Engineer: An arginine on one of the target's helices meets both aromatic and acidic side chains of our 69-residue minibinder. The target is a DUF86 domain-containing protein from Alphaproteobacteria.

Target sequence: MPPEKDERAALVDMLEFVHEIRSFVQGRSRQDLDTDRALLRALERMLELVGECARRVSEGTRRAYPSIPWRAMIGMRNIIAHEYGRVDLDLVWRTAQREMPPVAEALELVVASLTPPQ

Starting binder: MRRRLSSEEIDRLLDIVEEIFGEEARISVEYYRKLGKEDPELFNEHLDDMMDGFATEDELDELYRRLRE

Backbone model:
């Protein structure tokens, strides 16, 4: 399967996951992570999926859109995957609340630029 | 082939990672530096996974080259 088709699907999925993260934190606070296990698991899973999508994006695309913190999202996924018995709730919250909105805006531009040749 | 790193080498590797990748590595370096101090064997067991998708083969070669300096 051609890598650019796989990359396009990854970028579209990535944008959808980032939008879901923003939706999950809407109207919530950091303190909600202390008590709402479903919210915590959803955020962890979505952040993990965002990083997995970022891993499938080509080096060329990553260099073309350097405002998106590709390595940071991949690193976050790797941390979540290896967090034994513990999750840093402050890290999860900051990433979801503060880091994802500008990523969503940048990804919208990337996805808009994926026009098939005619 | 990757060899196991001492605690001192772990700290040096993470310093190099931060130098090469800058802000994008900050969160990862903070987390893994703590892991390397608390459980260096676990750090060594997961080093390849830590770098998976995070650094290219060329970047890994450069990291290990600098580590040996």
């Amino acid at each position: 399967m051609p890598p650019e088709k796989d990359e396009r699907a990854a970028l579209v999925d990535m944008l959808e996951f980032v939008h879901e993260i923003r939706s999950f934190v809407q109207g919530r606070s950091r303190q909600d992570l202390d008590t709402d296990r479903a919210l915590l698991r959803a955020l962890e899973r979505m952040l993990e999926l965002v990083g997995e999508c970022a891993r499938r994006v080509s080096e060329g695309t990553r260099r073309a859109y350097p405002s998106i913190p590709w390595r940071a999202m991949i690193g976050m996924r790797n941390i979540i995957a290896h967090e034994y018995g513990r999750v840093d709730l402050d890290l999860v919250w900051r990433t979801a609340q503060r880091e994802m909105p500008p990523v969503a805006e940048a990804l919208e531009l990337v996805v808009a630029s994926l026009t098939p040749p005619q | 082939m990757r060899r196991r790193l001492s605690s001192e080498e772990i700290d040096r590797l993470l310093d190099i990672v931060e130098e090469i990748f800058g802000e994008e590595a900050r969160i990862s370096v903070e987390y893994y530096r703590k892991l390397g101090k608390e459980d260096p064997e676990l750090f060594n067991e997961h080093l390849d996974d830590m770098m998976d998708g995070f650094a290219t083969e060329d970047e890994l070669d450069e990291l290990y080259r600098r580590l040996r300096e």

How do they fit together?

Analyst: All structures and outcomes here are computed rather than measured, with each change in binding reflecting how a structure prediction model rates that variant's interface. The arginine is target Arg71. Binder Phe21 and Phe54 rest against it, while Glu24 and Glu59 form salt bridges with it. The binder's backbone at Asp49, Met50 and Asp52 hydrogen-bonds to target Asn78, and its second and third helices cover target Ile79, His82, Glu83 and Leu91.

Engineer: What does p.Tyr31Met do in the binder's second helix?

Analyst: The modelled interface deteriorates. Tyr31 lies against target Ile79 and Glu83 and hydrogen-bonds to the glutamate. Methionine keeps Ile79 and reaches target Asp88 and Leu91, but has no hydroxyl to offer Glu83. Its new contacts apparently cannot replace the ring and its hydrogen bond.

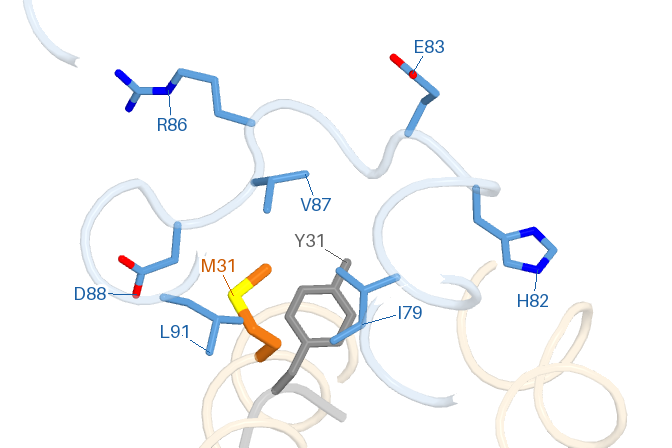
The p.Tyr31Met substitution near target Ile79, Glu83, Asp88 and Leu91, with the old side chain gray, the new one orange and target residues blue. Here and below, any dashes link polar atoms that lie close in one sampled model; only those that persist from model to model count as bonds in the text.

Engineer: And p.Glu59Gln, in the fourth helix?

Analyst: This also makes the modelled interface deteriorate, so the starting design stays. Binder Glu59 pairs with target Arg71, whereas glutamine only grazes it. The two side chains are similar in size, which points to the negative charge as the useful feature.

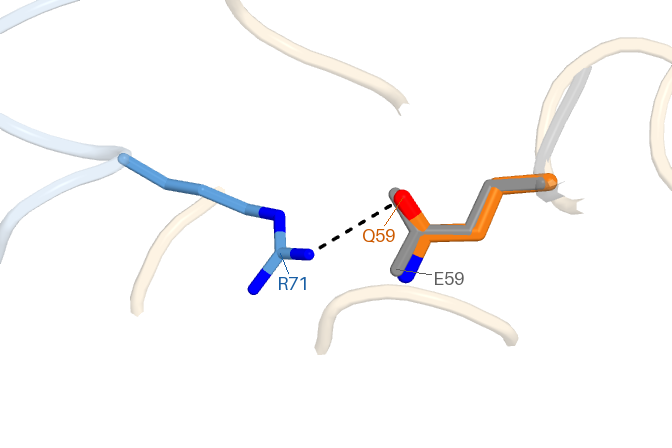
The p.Glu59Gln substitution beside target Arg71.

Engineer: How does p.Ile27Leu/p.Asp49Gln/p.Met50Asn fare, across the second and third helices?

Analyst: The modelled interface deteriorates. Leu27 touches target Leu91 as isoleucine does. Gln49 and Asn50 both gain hydrogen bonds to target His82, but position 49 loses its backbone bond to target Asn78. Added hydrogen bonds do not guarantee a gain, though no single substitution can be blamed.

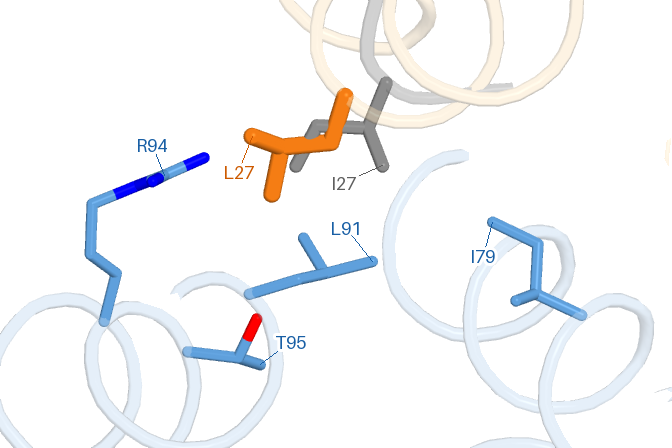
The p.Ile27Leu substitution among target Ile79, Leu91, Arg94 and Thr95.

Engineer: What about p.His46Arg, in the third helix?

Analyst: The modelled interface improves, and this becomes the best design so far. Histidine simply rests against target His82. Arginine keeps that contact and adds a salt bridge to target Glu83, probably thanks to its reach and positive charge. That seems to outweigh coming close to the like charge of target Arg86.

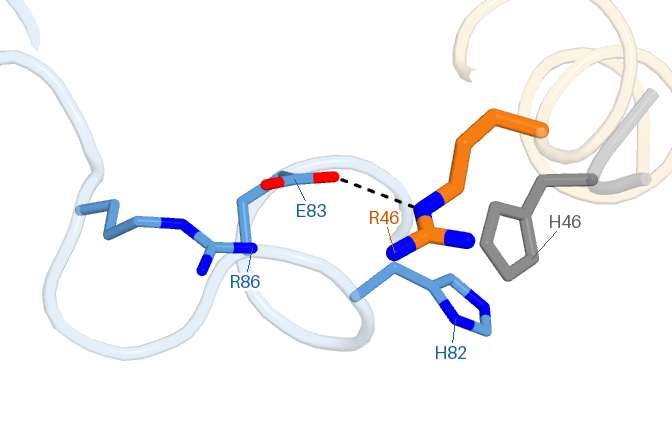
The p.His46Arg substitution with target His82, Glu83 and Arg86.

Engineer: With Arg46 carried forward, what comes of p.Leu42Gln/p.Met50Ser/p.Gly53Lys, in the third helix and the following loop?

Analyst: The modelled interface deteriorates sharply, and the binder has no reliable placement. Beforehand, Leu42 brushes target Glu83, the Met50 backbone bonds to target Asn78, and Gly53 skims target Arg62 and Ile74. Lysine might crowd the loop or repel Arg62, but that is conjecture.

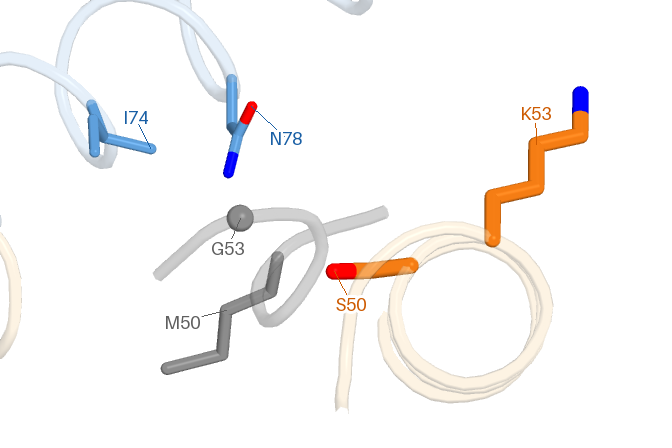
The p.Gly53Lys and p.Met50Ser substitutions laid onto the earlier design's pose, near target Ile74 and Asn78.

Engineer: What happens with p.Glu30Asp/p.Tyr31Phe/p.Met50Leu?

Analyst: Together they make the modelled interface deteriorate. In the second helix, the shorter Asp30 loses glutamate's salt bridge to target Arg94. Phe31 lies against target Ile79, Glu83 and Arg86 without tyrosine's hydrogen bond, while Leu50 preserves the backbone bond to target Asn78. Either polar loss could contribute.

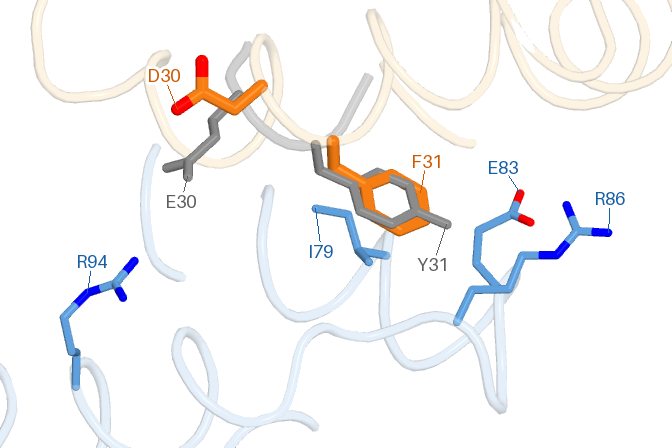
The p.Tyr31Phe and p.Glu30Asp substitutions with target Ile79, Glu83, Arg86 and Arg94.

Engineer: And p.Phe21Trp/p.Glu24Phe/p.Asp49His, spanning the first three helices?

Analyst: The deterioration is large, leaving no trustworthy model of the complex. In the best design so far, Phe21 and Glu24 engage target Arg71, and Asp49 meets target Asn78 and His82. Phenylalanine cannot reproduce Glu24's salt bridge, a plausible cause that this combination does not isolate.

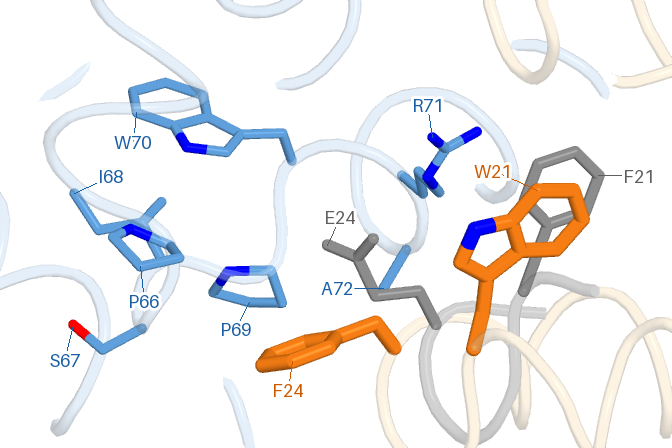
The p.Glu24Phe and p.Phe21Trp substitutions near target Pro69, Trp70 and Arg71.

Engineer: What is the outcome for p.Glu24Tyr/p.Ser28His/p.Arg46Tyr?

Analyst: The modelled interface deteriorates severely, and the binder's position becomes uncertain. The tyrosines remove the charges that pair with target Arg71 and Glu83. Histidine also adds bulk in the second helix, where Ser28 lightly meets target Gly75 and Ile79. Any of these could be responsible.

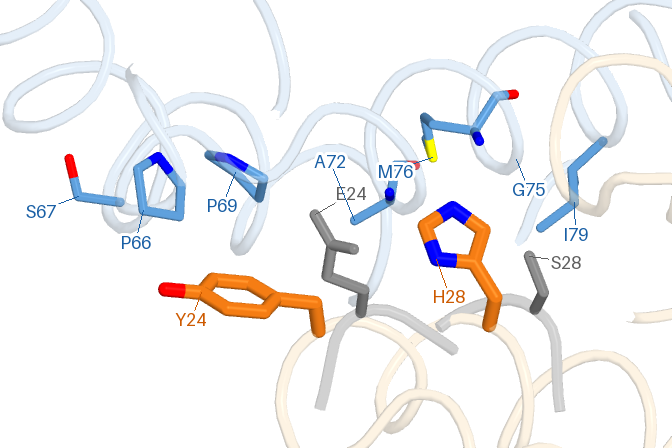
The p.Glu24Tyr and p.Ser28His substitutions near target Pro69, Ala72, Gly75 and Ile79.

Engineer: How about p.Arg46Lys alone?

Analyst: With lysine, the modelled interface deteriorates. It still contacts target His82, but the salt bridge to target Glu83 disappears. Positive charge alone seems insufficient here; arginine's longer reach and broad guanidinium group may be what let it meet the carboxylate.

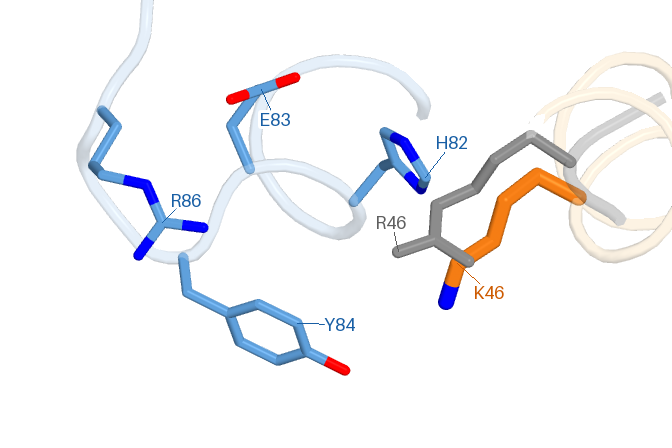
The p.Arg46Lys substitution beside target His82, Glu83, Tyr84 and Arg86.

Engineer: What does p.Glu30Arg/p.Leu42Arg/p.Glu59Tyr give?

Analyst: A steep deterioration, with no dependable binding arrangement in the model. The variant removes the acids that pair with target Arg94 and Arg71, and puts arginine where Leu42 grazes target Glu83. A more positive binder probably suits this arginine-rich surface poorly, although the individual effects are unresolved.

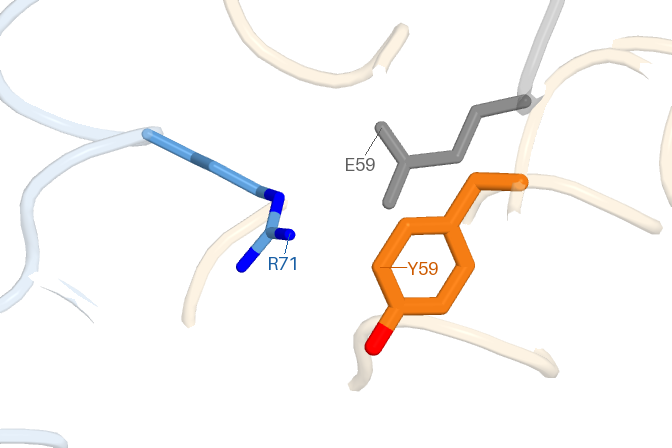
The p.Glu59Tyr substitution beside target Arg71.

Engineer: And p.Ser28Thr/p.Tyr32Phe/p.Arg46Ile?

Analyst: The modelled interface is essentially unchanged, so these are not carried forward. Thr28, like serine, only skims target Gly75 and Ile79. Phe32 loses tyrosine's contact with Ile79, and Ile46 keeps target His82 but gives up the salt bridge. Binder Asp49 also loses its backbone bond to target Asn78. Meanwhile, binder Met50 settles against Asn78, Ile79 and His82, which may compensate.

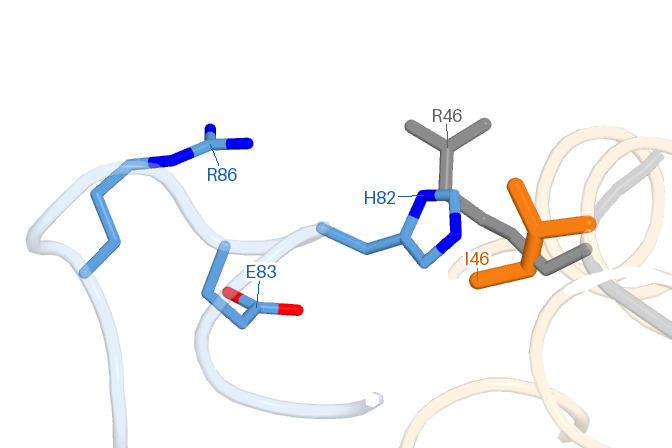
The p.Arg46Ile substitution with target His82, Glu83 and Arg86.

Engineer: Where does p.Tyr31Phe/p.Gly53Tyr/p.Glu59Val lead?

Analyst: The modelled interface deteriorates greatly, and the prediction cannot place the binder with confidence. Phe31 lacks the hydroxyl that bonds to target Glu83, Val59 lacks the charge that pairs with target Arg71, and Tyr53 puts a large ring in place of a loop glycine. Their shares cannot be separated.

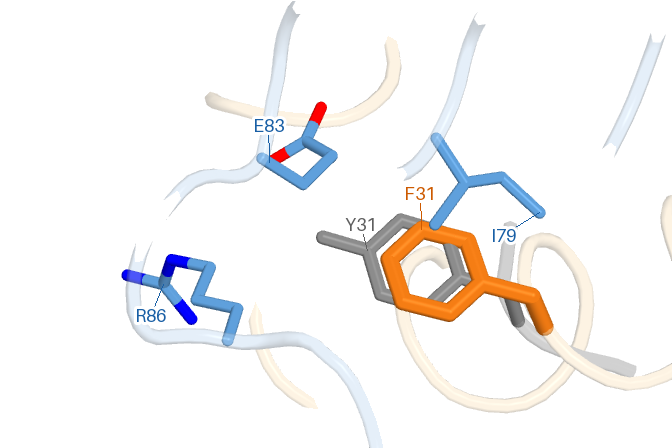
The p.Tyr31Phe substitution near target Ile79, Glu83 and Arg86.

Engineer: What about p.Arg46Asn?

Analyst: Asparagine makes the modelled interface deteriorate. It hardly reaches target His82 and forms no salt bridge with target Glu83, and binder Asp49 loses its backbone bond to target Asn78. This short, neutral side chain seems to supply neither arginine's charge pairing nor its packing.

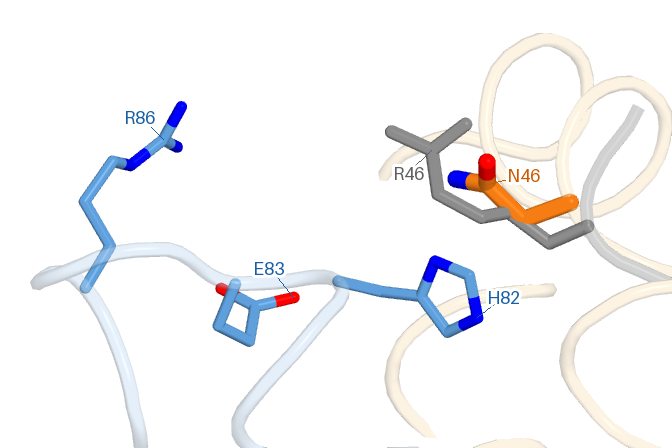
The p.Arg46Asn substitution beside target His82, Glu83 and Arg86.

Engineer: How does p.Glu59Tyr behave on its own?

Analyst: The modelled interface deteriorates, though less than in the earlier combination. Tyrosine gives up the salt bridge to target Arg71 and lies against the target's own Glu59. Contacts shift elsewhere too: binder Ile27 moves from target Leu91 to Met76 and Ile79, and binder Tyr32 leaves Ile79. The salt bridge may therefore help position the whole binder.

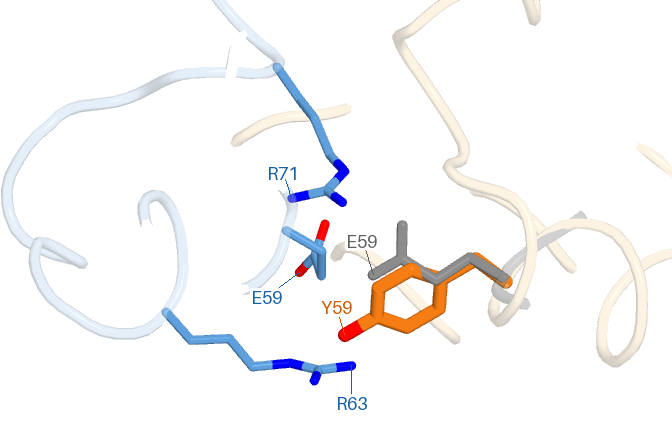
The p.Glu59Tyr substitution with target Glu59, Arg63 and Arg71, the old binder laid onto the new pose.

Engineer: What happens with p.Phe21Met/p.Tyr31Phe/p.Leu63Ala?

Analyst: Here the modelled interface deteriorates. Met21 still touches target Arg71, and position 63, in the fourth helix, has no stable target contact either way. Phe31 meets target Ile79, Glu83 and Leu91 but lacks the hydrogen bond, and a new salt bridge from binder Lys34 to target Asp88 does not rescue the variant. This fits a role for the Tyr31 hydroxyl without isolating it.

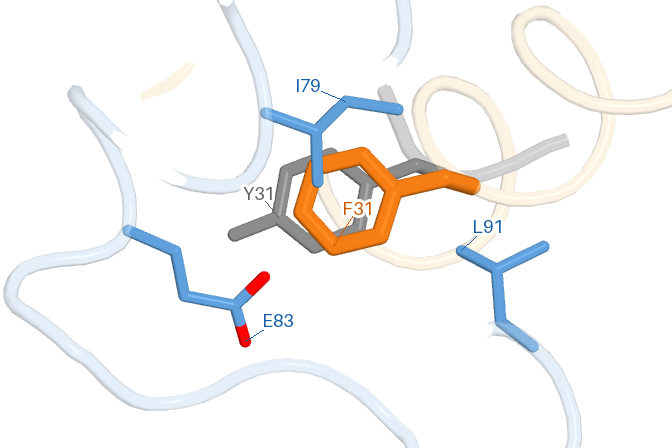
The p.Tyr31Phe substitution among target Ile79, Glu83 and Leu91.

Engineer: And p.Glu18Phe/p.Ser28Thr/p.Met50Ala?

Analyst: The modelled interface improves, and all three join Arg46 in the best design so far. Position 18, in the first helix, makes no consistent target contact before or after. Thr28 grazes target Gly75 and Ile79 as serine does, and Ala50 retains the backbone bond to target Asn78, which needs no long side chain. Binder Glu24 even loses its hydrogen bond to the backbone of target Trp70. These contacts do not explain the gain.

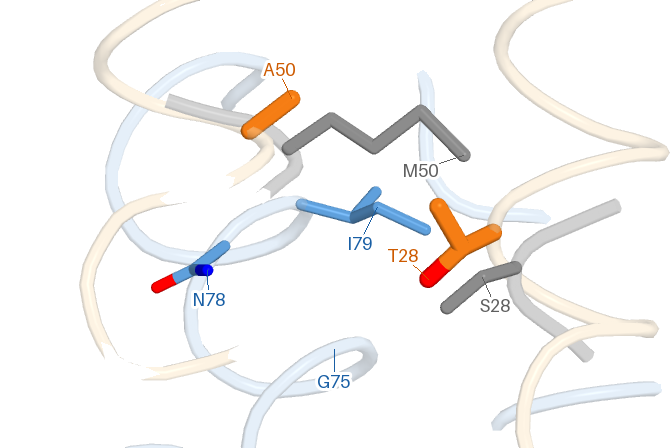
The p.Ser28Thr and p.Met50Ala substitutions near target Gly75, Asn78 and Ile79.

Engineer: On that background, what does p.Phe21Trp/p.Gly53Ile/p.Phe54Trp do?

Analyst: The modelled interface deteriorates sharply. Both tryptophans keep contact with target Arg71, Trp54 trades target Gly75 for Ile74, and Ile53 presses against target Arg55. However, binder Tyr32 loses target Ile79, and binder Asp49 loses target Asn78 and His82. The added bulk may pry that neighbouring patch away.

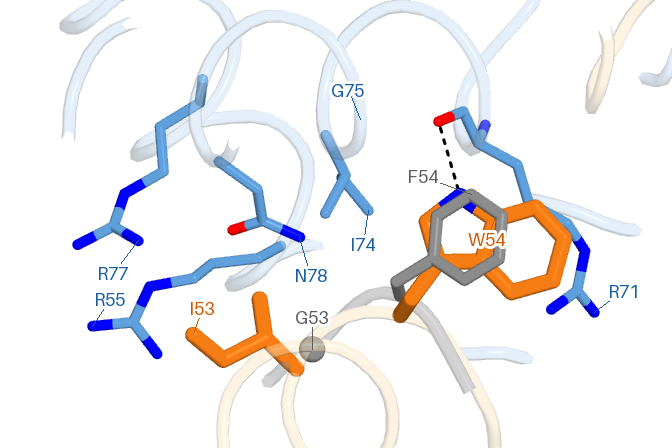
The p.Phe54Trp and p.Gly53Ile substitutions with target Arg55, Arg71, Ile74, Gly75 and Asn78.

Engineer: What about p.Glu59Leu?

Analyst: The modelled interface deteriorates severely, with no reliable placement for the binder. Leucine's hydrocarbon side chain cannot form glutamate's salt bridge to target Arg71. As with glutamine and tyrosine, the missing charge is the likely cause.

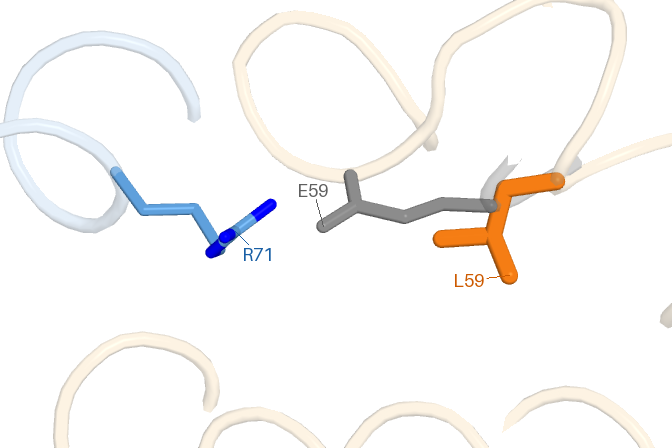
The p.Glu59Leu substitution laid onto the earlier design's pose, beside target Arg71.

Engineer: Which design is best overall?

Analyst: The one carrying p.Glu18Phe/p.Ser28Thr/p.His46Arg/p.Met50Ala. Its modelled interface is greatly improved over the start and is predicted with confidence.

Final binder: MRRRLSSEEIDRLLDIVFEIFGEEARITVEYYRKLGKEDPELFNERLDDAMDGFATEDELDELYRRLRE

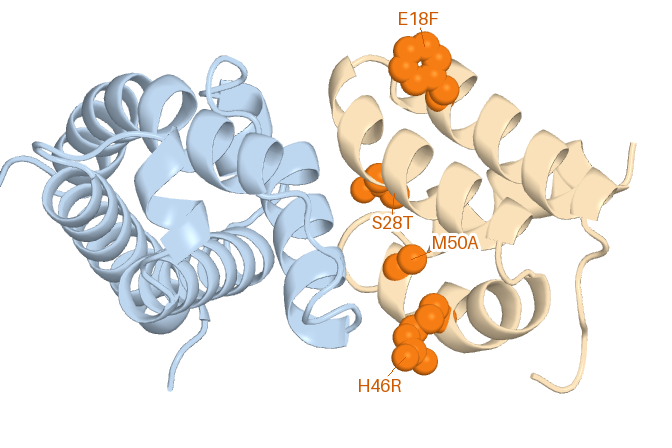
The whole final complex, with the target pale blue, the binder pale orange and side chains that differ from the start as orange spheres.

Engineer: So what does this target want from a binder?

Analyst: The predictions favor surrounding target Arg71 with acids at binder positions 24 and 59 and phenylalanines at 21 and 54. The evidence is clearest for Glu59, where every replacement tried alone does worse. At target Glu83, they favor a hydrogen bond from binder Tyr31 and a salt bridge from Arg46, which in the final model also bonds to the backbone of target His82. Histidine, lysine and asparagine do less well at 46, while isoleucine holds level in a combination that gains packing elsewhere.

Between these patches, the favored design keeps its backbone at 49, 50 and 52 bonded to target Asn78, with Asp52 also pairing with target Arg55. Binder Ile27 and Tyr32 cover the hydrophobic target residues Leu91 and Ile79, respectively. Phe18, Thr28 and Ala50 are supported only as a set. The predictions argue against removing the acids that face target arginines, replacing Tyr31, or adding bulk at loop residues Gly53 and Phe54, though that last warning rests entirely on combined substitutions.